# Mutating an antibody Fv against HsxD

The target was the His-Xaa-Ser system protein HsxD from Bacteroidales, possibly a single domain of it: MEIKIDRNIYSDSCISKVVYLLSDKCSIERTIESGFDILTIIQKTDDEFDIKGFWDKMNDFKLREIINSETKDIKTILYAKAFGDFDNLDENDFD

The starting Fv, with each chain numbered sequentially (H: for heavy, L: for light, no prefix for the target), was: VH: QVQLVQSGAEVKKPGASVKVSCKAFGYDFDNYYMHWVRQAPGQGLEWVGWIVPYIGETYYAQKFQGRVTMTRDTSISTAYMELSRLRSDDTAVYYCARMLPNKEALDIWGQGTMVTVSS VL: DIQMTQSPSSVSASVGDRVTIACRASESIRSFFNWYQQRPGKAPQLLIYAASNLQSGVPSRFSGSGSGTDFTLTINSLQPEDFATYYCQQARFSPYTFGGGTKLEIK

A model of the two together, with the target as the first chain:
Amino acid sequence: MEIKIDRNIYSDSCISKVVYLLSDKCSIERTIESGFDILTIIQKTDDEFDIKGFWDKMNDFKLREIINSETKDIKTILYAKAFGDFDNLDENDFD
Amino acid sequence: QVQLVQSGAEVKKPGASVKVSCKAFGYDFDNYYMHWVRQAPGQGLEWVGWIVPYIGETYYAQKFQGRVTMTRDTSISTAYMELSRLRSDDTAVYYCARMLPNKEALDIWGQGTMVTVSS
Amino acid sequence: DIQMTQSPSSVSASVGDRVTIACRASESIRSFFNWYQQRPGKAPQLLIYAASNLQSGVPSRFSGSGSGTDFTLTINSLQPEDFATYYCQQARFSPYTFGGGTKLEIK
């Protein structure tokens, strides 16, 4: 099975993490062409490949990367806004 | 019962566009690649491309790059293939077919949609 | 792109005959290889996947073999419904190219 991944959307780290998670169930070859990573997937079992599960993991790792870079900034902005506008801010608003 | 039902035959003039639909029944539409294959009258099968319905990603044969667009509406389990700047040699039956990932094979085919391009 | 070369382009045979159809890939496709049958006026139907596995509902008189670049379809004891066109397909790399077809005609 062939999966085409746009490397402008998904980082190499994201792709590598998903490939690693699948390595016990699948043999995966990677070919990089003009901003795409092309995965050739050969399952070690006869089970149907979970295409939705693959993309869910890809998007989860992508989201984690975005959240990690933005969570600090977002929390800082929310604290600054909350303390500037309200004296009785509940400290749990950021958890 | 698993099946693919395609839209009806179309007659177009050169330079026009056509959009063929393919509605899936009886399986999880999002979890299987949809392929498009065409066949000119009296000719063999020609692979056009695939779409991943879950995320909308596509791959097109180089011959069709820039003229074909594959889309889907997952809420109604329907895939679409649009071919623009039609020429007379685009006259063909256009099939949708489901790819089984564990078999790497097109196991269910639509009935085909005849597209005729003539002056 | 991987080219798939089917031979012969047509075969004349009688009911009860044994027929062999060949397909060659321009590069190795391992066993990512399929056979399809197309009866006149109908959509293609999957016959054999992964070079040698019969699709559900396909009669046992059909068999496939090969790996790498050279593949064959064998039909034992031809039946009237087997007179159709047969296509090979590689499924290792996009574009998933088809062979040119083999038309099986009654002698």
């Amino acid at each position: 099975m062939e999966i085409k991944i746009d490397r402008n959307i998904y980082s190499d780290s994201c792709i590598s993490k998903v490939v690693y998670l699948l390595s016990d169930k699948c043999s995966i070859e990677r070919t990089i062409e003009s901003g795409f990573d092309i995965l050739t997937i050969i399952q070690k079992t006869d089970d149907e490949f979970d295409i939705k599960g693959f993309w869910d993991k890809m998007n989860d790792f992508k989201l984690r990367e975005i959240i990690n870079s933005e969570t600090k900034d977002i929390k800082t902005i929310l604290y600054a806004k909350a303390f500037g506008d309200f004296d009785n801010l509940d400290e749990n608003d950021f958890d | 019962q698993v099946q693919l039902v395609q839209s009806g035959a179309e007659v177009k003039k050169p330079g026009a566009s056509v959009k063929v639909s393919c509605k899936a029944f009886g399986y999880d539409f999002d979890n299987y690649y949809m392929h498009w294959v065409r066949q000119a009258p009296g000719q063999g099968l020609e692979w056009v491309g695939w779409i991943v319905p879950y995320i909308g990603e596509t791959y097109y044969a180089q011959k069709f790059q820039g003229r074909v667009t594959m889309t889907r509406d997952t809420s109604i389990s329907t895939a679409y293939m649009e071919l623009s700047r039609l020429r007379s040699d685009d006259t063909a039956v256009y099939y949708c077919a489901r790819m089984l990932p564990n078999k790497e094979a097109l196991d269910i085919w639509g009935q085909g949609t005849m597209v005729t391009v003539s002056s | 792109d991987i080219q798939m070369t089917q031979s012969p382009s047509s075969v004349s045979a009688s009911v009860g005959d044994r027929v062999t159809i060949a397909c060659r890939a321009s590069e190795s496709i391992r066993s990512f290889f399929n056979w399809y049958q197309q009866r006149p006026g109908k959509a293609p139907q999957l016959l054999i996947y992964a070079a040698s596995n019969l699709q559900s509902g396909v009669p046992s008189r059909f068999s496939g073999s090969g790996s790498g670049t050279d593949f064959t379809l064998t039909i034992n004891s031809l039946q009237p419904e087997d007179f159709a066109t047969y296509y090979c397909q590689q499924a290792r790399f996009s574009p998933y190219t088809f062979g040119g077809g083999t038309k099986l005609e009654i002698k």

All structures and changes in binding described here were predicted, not measured.

## 1. H:T58W

With H:T58W made, binding was predicted to be comparable to that of the starting design, which remained the running best. Threonine and tryptophan both hydrogen-bonded to K4 through their backbone. A main-chain contact can survive a change of side chain, which probably explains the tolerance.

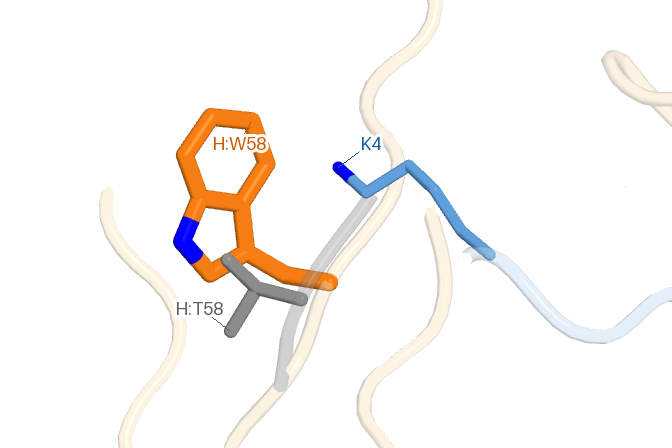
H:T58W beside K4, with the old side chain in gray, the new one in orange and the target in blue. Only one of the repeated predictions is pictured each time, with dashes for its possible hydrogen bonds; a bond that most other predictions lack is treated as absent in the text.

## 2. H:N31R

Of the running best and the H:N31R mutant, the better predicted binder was the running best. H:N31 hydrogen-bonded to the backbone of I51 and K52 and rested against K52. The mutant could not be placed reliably, but arginine was plausibly too long to reproduce the short amide's bonds.

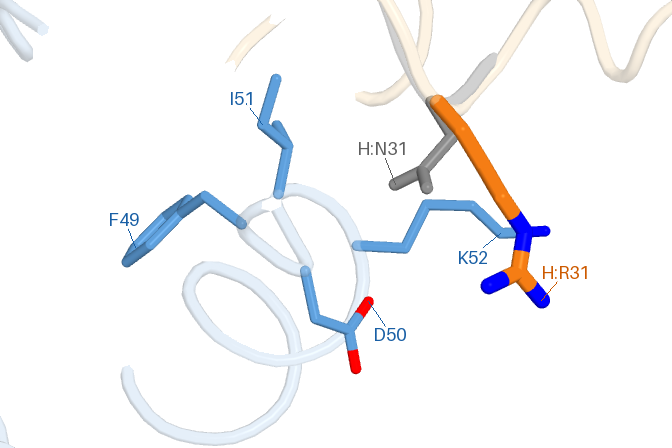
H:N31R laid onto the earlier design's pose, with F49, D50, I51 and K52.

## 3. H:I55T

H:I55T was worth a look because it greatly impaired predicted binding. H:I55, in CDR-H2, lay against W55, whereas the mutant had no dependable bound structure. Threonine is branched like isoleucine but smaller and more polar, so it may have covered the indole ring poorly.

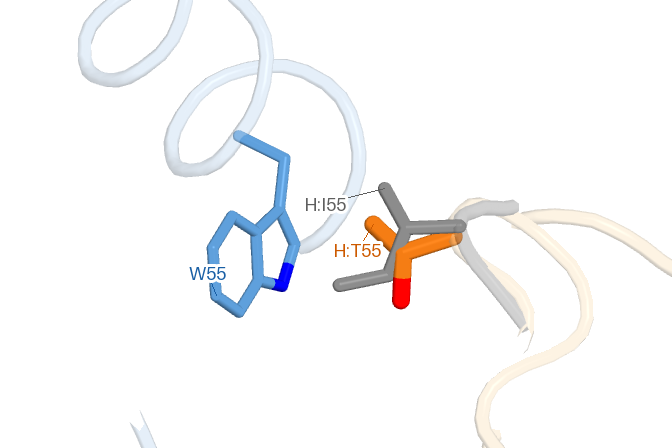
H:I55T superimposed on the earlier design's pose, with W55.

## 4. H:Y32W

When H:Y32W was made, the expected result was poorer binding. H:Y32 had both leaned on E48 and hydrogen-bonded to it, while the mutant's placement was uncertain. Tryptophan is bulkier and lacks the hydroxyl, and either difference could have mattered.

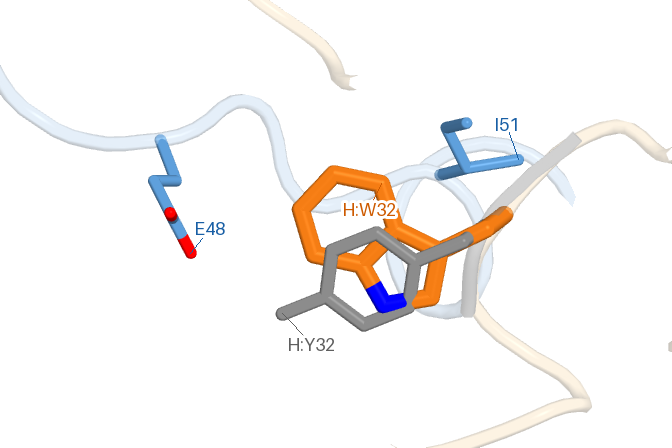
H:Y32W with E48 and I51.

## 5. H:D30I

Between the running best and H:D30I, the prediction favored the running best. H:D30 sat against K52, and no trustworthy arrangement emerged for the mutant. Although the aspartate formed no salt bridge, its negative charge probably suited the lysine better than a hydrocarbon did.

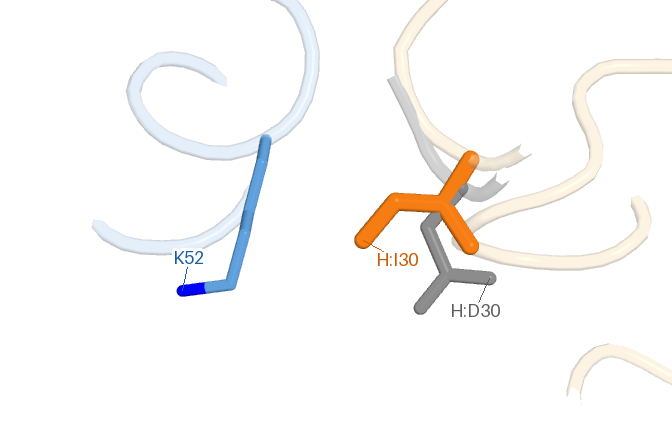
H:D30I next to K52.

## 6. H:E104N

H:E104N deserved attention because it improved predicted binding, and the mutant became the running best. In CDR-H3, glutamate had lain against M1 and hydrogen-bonded to its backbone; asparagine kept only the bond. The contacts did not explain the gain, though shedding a negative charge may have helped against this acidic target.

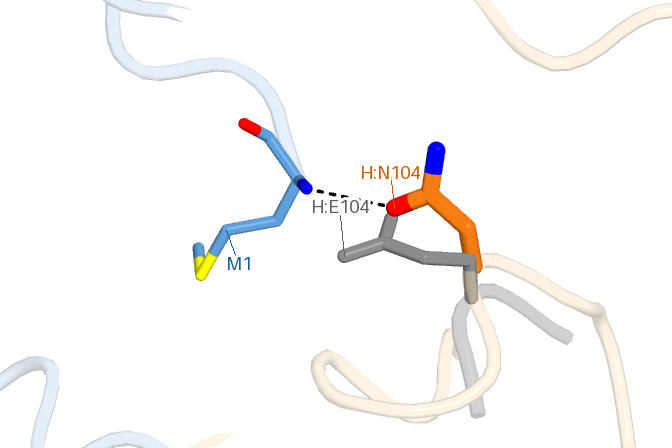
H:E104N beside M1.

## 7. L:F93I

Once L:F93I was added, binding was predicted to be better, and the mutation was carried forward. Phenylalanine had only grazed E2 and T40, and isoleucine made similarly faint contact with E2, E33 and I38. Elsewhere, L:F32 settled against T40 and H:T58 lost its backbone bond to K4. The smaller side chain may have helped indirectly, by letting neighboring loops sit differently.

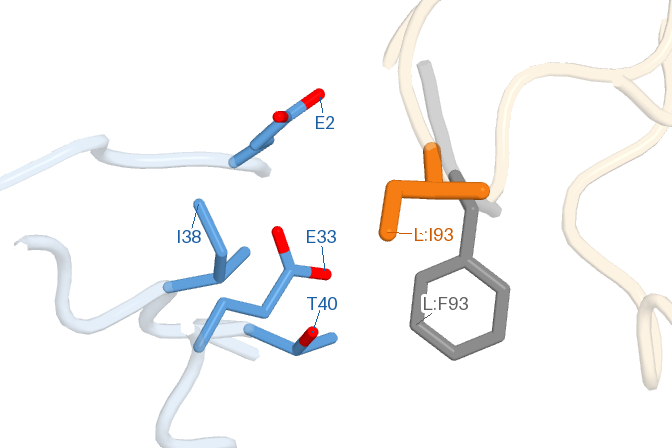
L:F93I with E2, E33, I38 and T40.

## 8. H:N31I

Of the running best and H:N31I, the running best was by far the better predicted binder. The mutant gave no reliable complex, and isoleucine's side chain cannot form asparagine's hydrogen bonds to the I51 and K52 backbone. Together with H:N31R, this suggested a need for a side chain that is both short and polar.

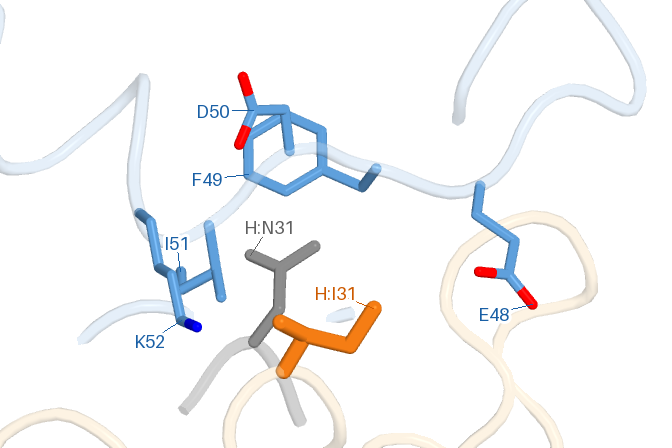
H:N31I with E48, F49, D50, I51 and K52.

## 9. H:N102R

H:N102R was of interest because it hardly moved predicted binding, so it was not kept. Asparagine had hydrogen-bonded to the D46 backbone and rested on E48. Arginine lay against D46 and engaged E48 through a salt bridge and its own backbone, while H:P101 lost contact with F49. The gains and losses apparently cancelled.

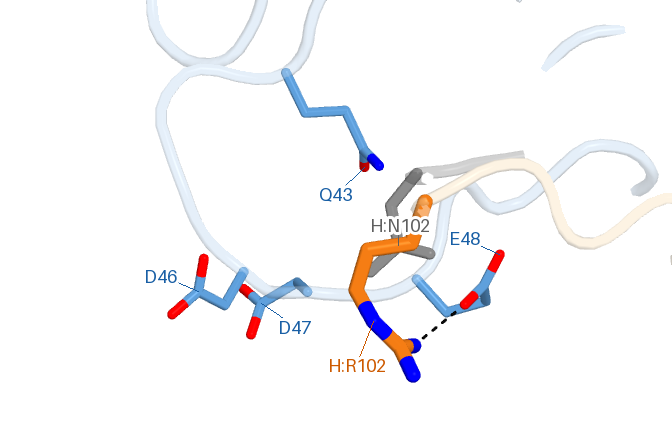
H:N102R with Q43, D46, D47 and E48.

## 10. H:E57Q

With H:E57Q in place, binding was expected to be better, and this mutant became the running best. Glutamate had merely rested against K4, without a salt bridge, whereas glutamine hydrogen-bonded to the K4 backbone. An amide can donate a hydrogen bond where a carboxylate cannot, a likely source of the gain.

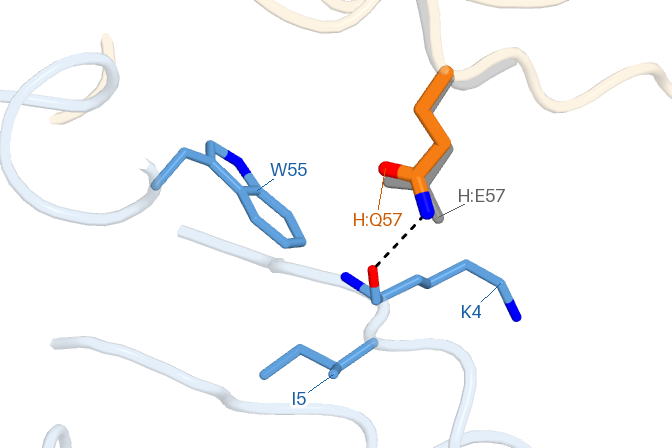
H:E57Q with K4, I5 and W55.

## 11. H:W50R

Set against H:W50R, the running best was the better binder in the prediction. Tryptophan had pressed against K4, but arginine scarcely reached it, and a new contact between H:Y33 and M1 did not compensate. An aromatic face probably suited lysine's long, positively charged side chain better than another cation did.

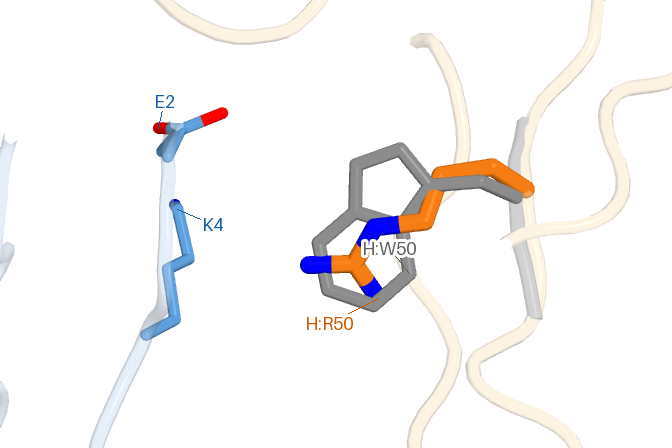
H:W50R with E2 and K4.

## 12. L:S94N

L:S94N merited a look because it sharply weakened predicted binding. Serine had hydrogen-bonded to E2 through both backbone and side chain. Asparagine held no consistent contact with the target, although H:Y32 gained a bond to E48. The site seemed to need serine's compact geometry as well as its polarity.

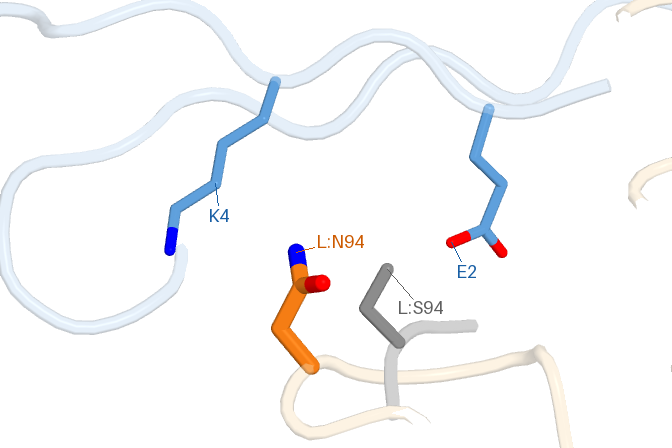
L:S94N with E2 and K4.

## 13. H:N102H

When H:N102H was made, predicted binding was comparable, and asparagine stayed. In the current running best, H:N102 rested on E48 and hydrogen-bonded to Q43, E48 and the backbone of D46 and D47. Histidine kept a bond to E48 and leaned on D46, while H:L100 came against E48. As with arginine, this target loop appeared to accept different polar partners.

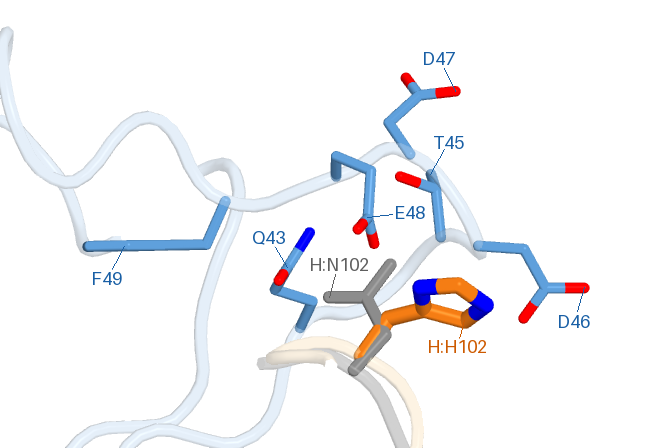
H:N102H with Q43, T45, D46, D47, E48 and F49.

## 14. H:Y54G

Of the running best and H:Y54G, the stronger modelled binder was the running best. Tyrosine had spread across K52, W55 and D56 and hydrogen-bonded to D56; glycine made no lasting contact. H:N31 also stopped resting on K52, while H:N102 gained a bond to the F49 backbone. Losing the ring's broad surface probably outweighed that gain.

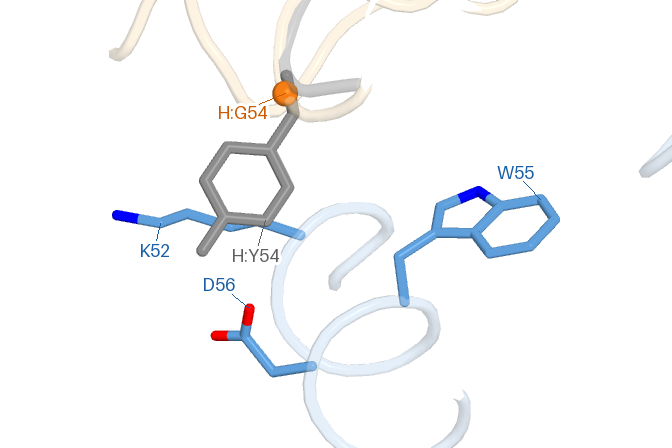
H:Y54G with K52, W55 and D56.

## 15. H:I55F

H:I55F was instructive because it severely impaired predicted binding. Isoleucine's contact with W55 gave way to an uncertain complex. Since threonine had also fared badly, the position seemed to require a particular size and shape, with hydrophobicity alone being insufficient.

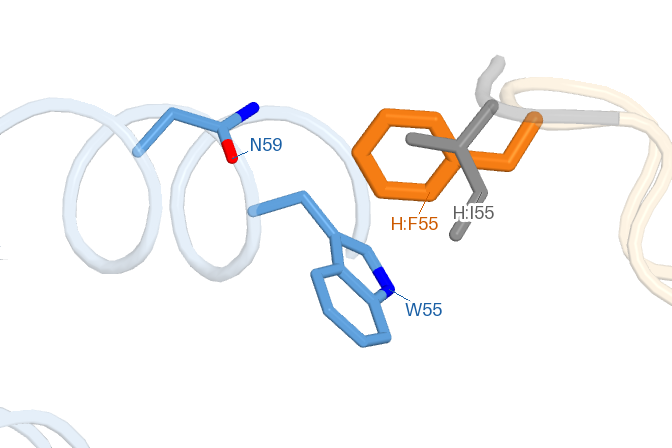
H:I55F with W55 and N59.

## 16. L:Y96R

With L:Y96R made, binding was predicted to be poorer. Tyrosine's hydrogen bond to E2 became a salt bridge, and H:P101 gained contact with I51, so the contacts did not explain the decline. The cost of stripping water from arginine may have exceeded what the ion pair returned.

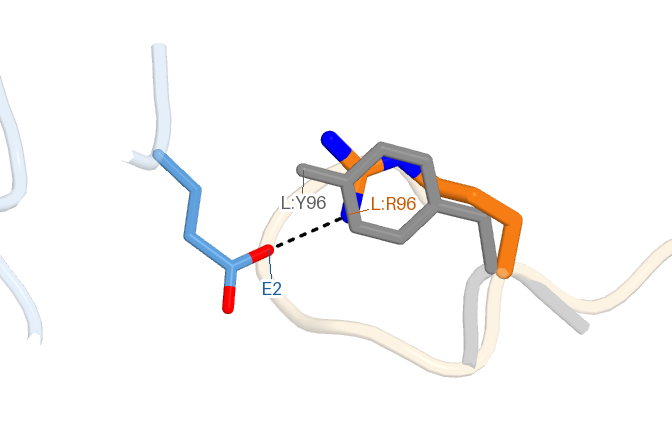
L:Y96R beside E2.

## 17. H:Y54E

Between the running best and H:Y54E, the prediction favored the running best by a wide margin. Tyrosine had covered K52, W55 and D56, whereas the mutant could not be positioned with confidence. Glutamate removed the ring, as glycine had, and may also have repelled D56.

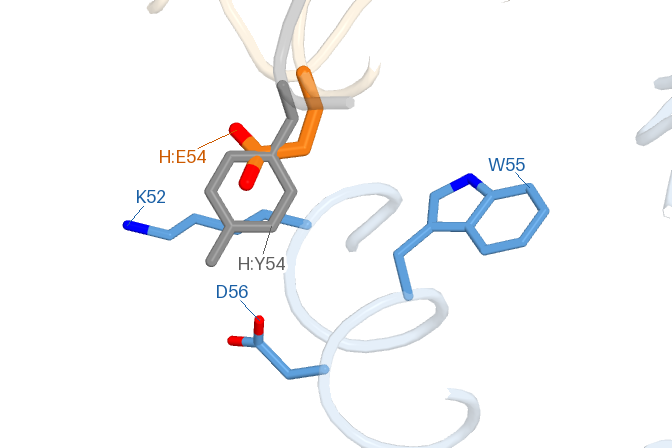
H:Y54E with K52, W55 and D56.

## The overall best design

The best design combined H:E104N, L:F93I and H:E57Q. It had a confidently modelled interface and was predicted to bind far better than the start.

Its sequence was: VH: QVQLVQSGAEVKKPGASVKVSCKAFGYDFDNYYMHWVRQAPGQGLEWVGWIVPYIGQTYYAQKFQGRVTMTRDTSISTAYMELSRLRSDDTAVYYCARMLPNKNALDIWGQGTMVTVSS VL: DIQMTQSPSSVSASVGDRVTIACRASESIRSFFNWYQQRPGKAPQLLIYAASNLQSGVPSRFSGSGSGTDFTLTINSLQPEDFATYYCQQARISPYTFGGGTKLEIK

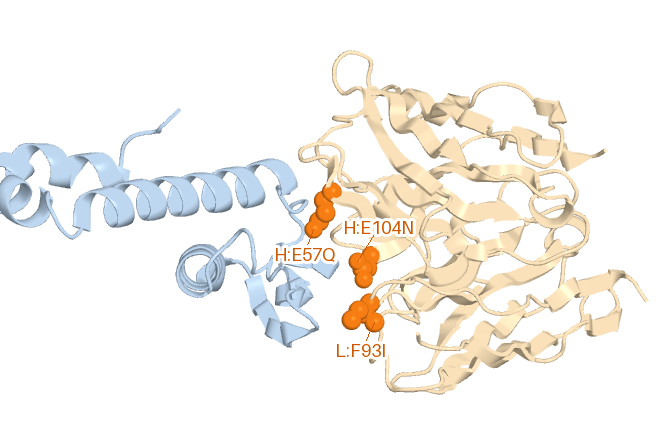
The whole final complex, with the target in pale blue, the binder in pale orange and the side chains that differ from the start as orange spheres.

## What HsxD wants from a binder

Around the helical residues I51, K52, W55 and D56, the predictions favored a short amide at H:31, tyrosine at H:54 and a medium-sized, branched hydrophobe at H:55. Aspartates suited K52, with H:D28 forming a salt bridge and H:D30 lying alongside.

Along the target's N-terminal strand, they favored hydroxyl groups at L:S94 and L:Y96 for E2, and aromatic H:W50 and neutral H:Q57 for K4. H:Y33 and H:Y59 also engaged this strand but were not varied. Nor were H:P101 against M1 and F49, L:F32 against T40 and I42, or L:R30, which formed a salt bridge with E29.

The predictions also preferred asparagine to glutamate at H:104, isoleucine to phenylalanine at L:93 and tyrosine to tryptophan at H:32, though none was a main contact in the final complex. H:58 tolerated bulk, and H:102 accepted both polar replacements.

The changes to avoid, by these predictions, were resizing H:I55 or L:S94, replacing the amide of H:N31, and giving up contacting aromatic rings, even in exchange for a salt bridge.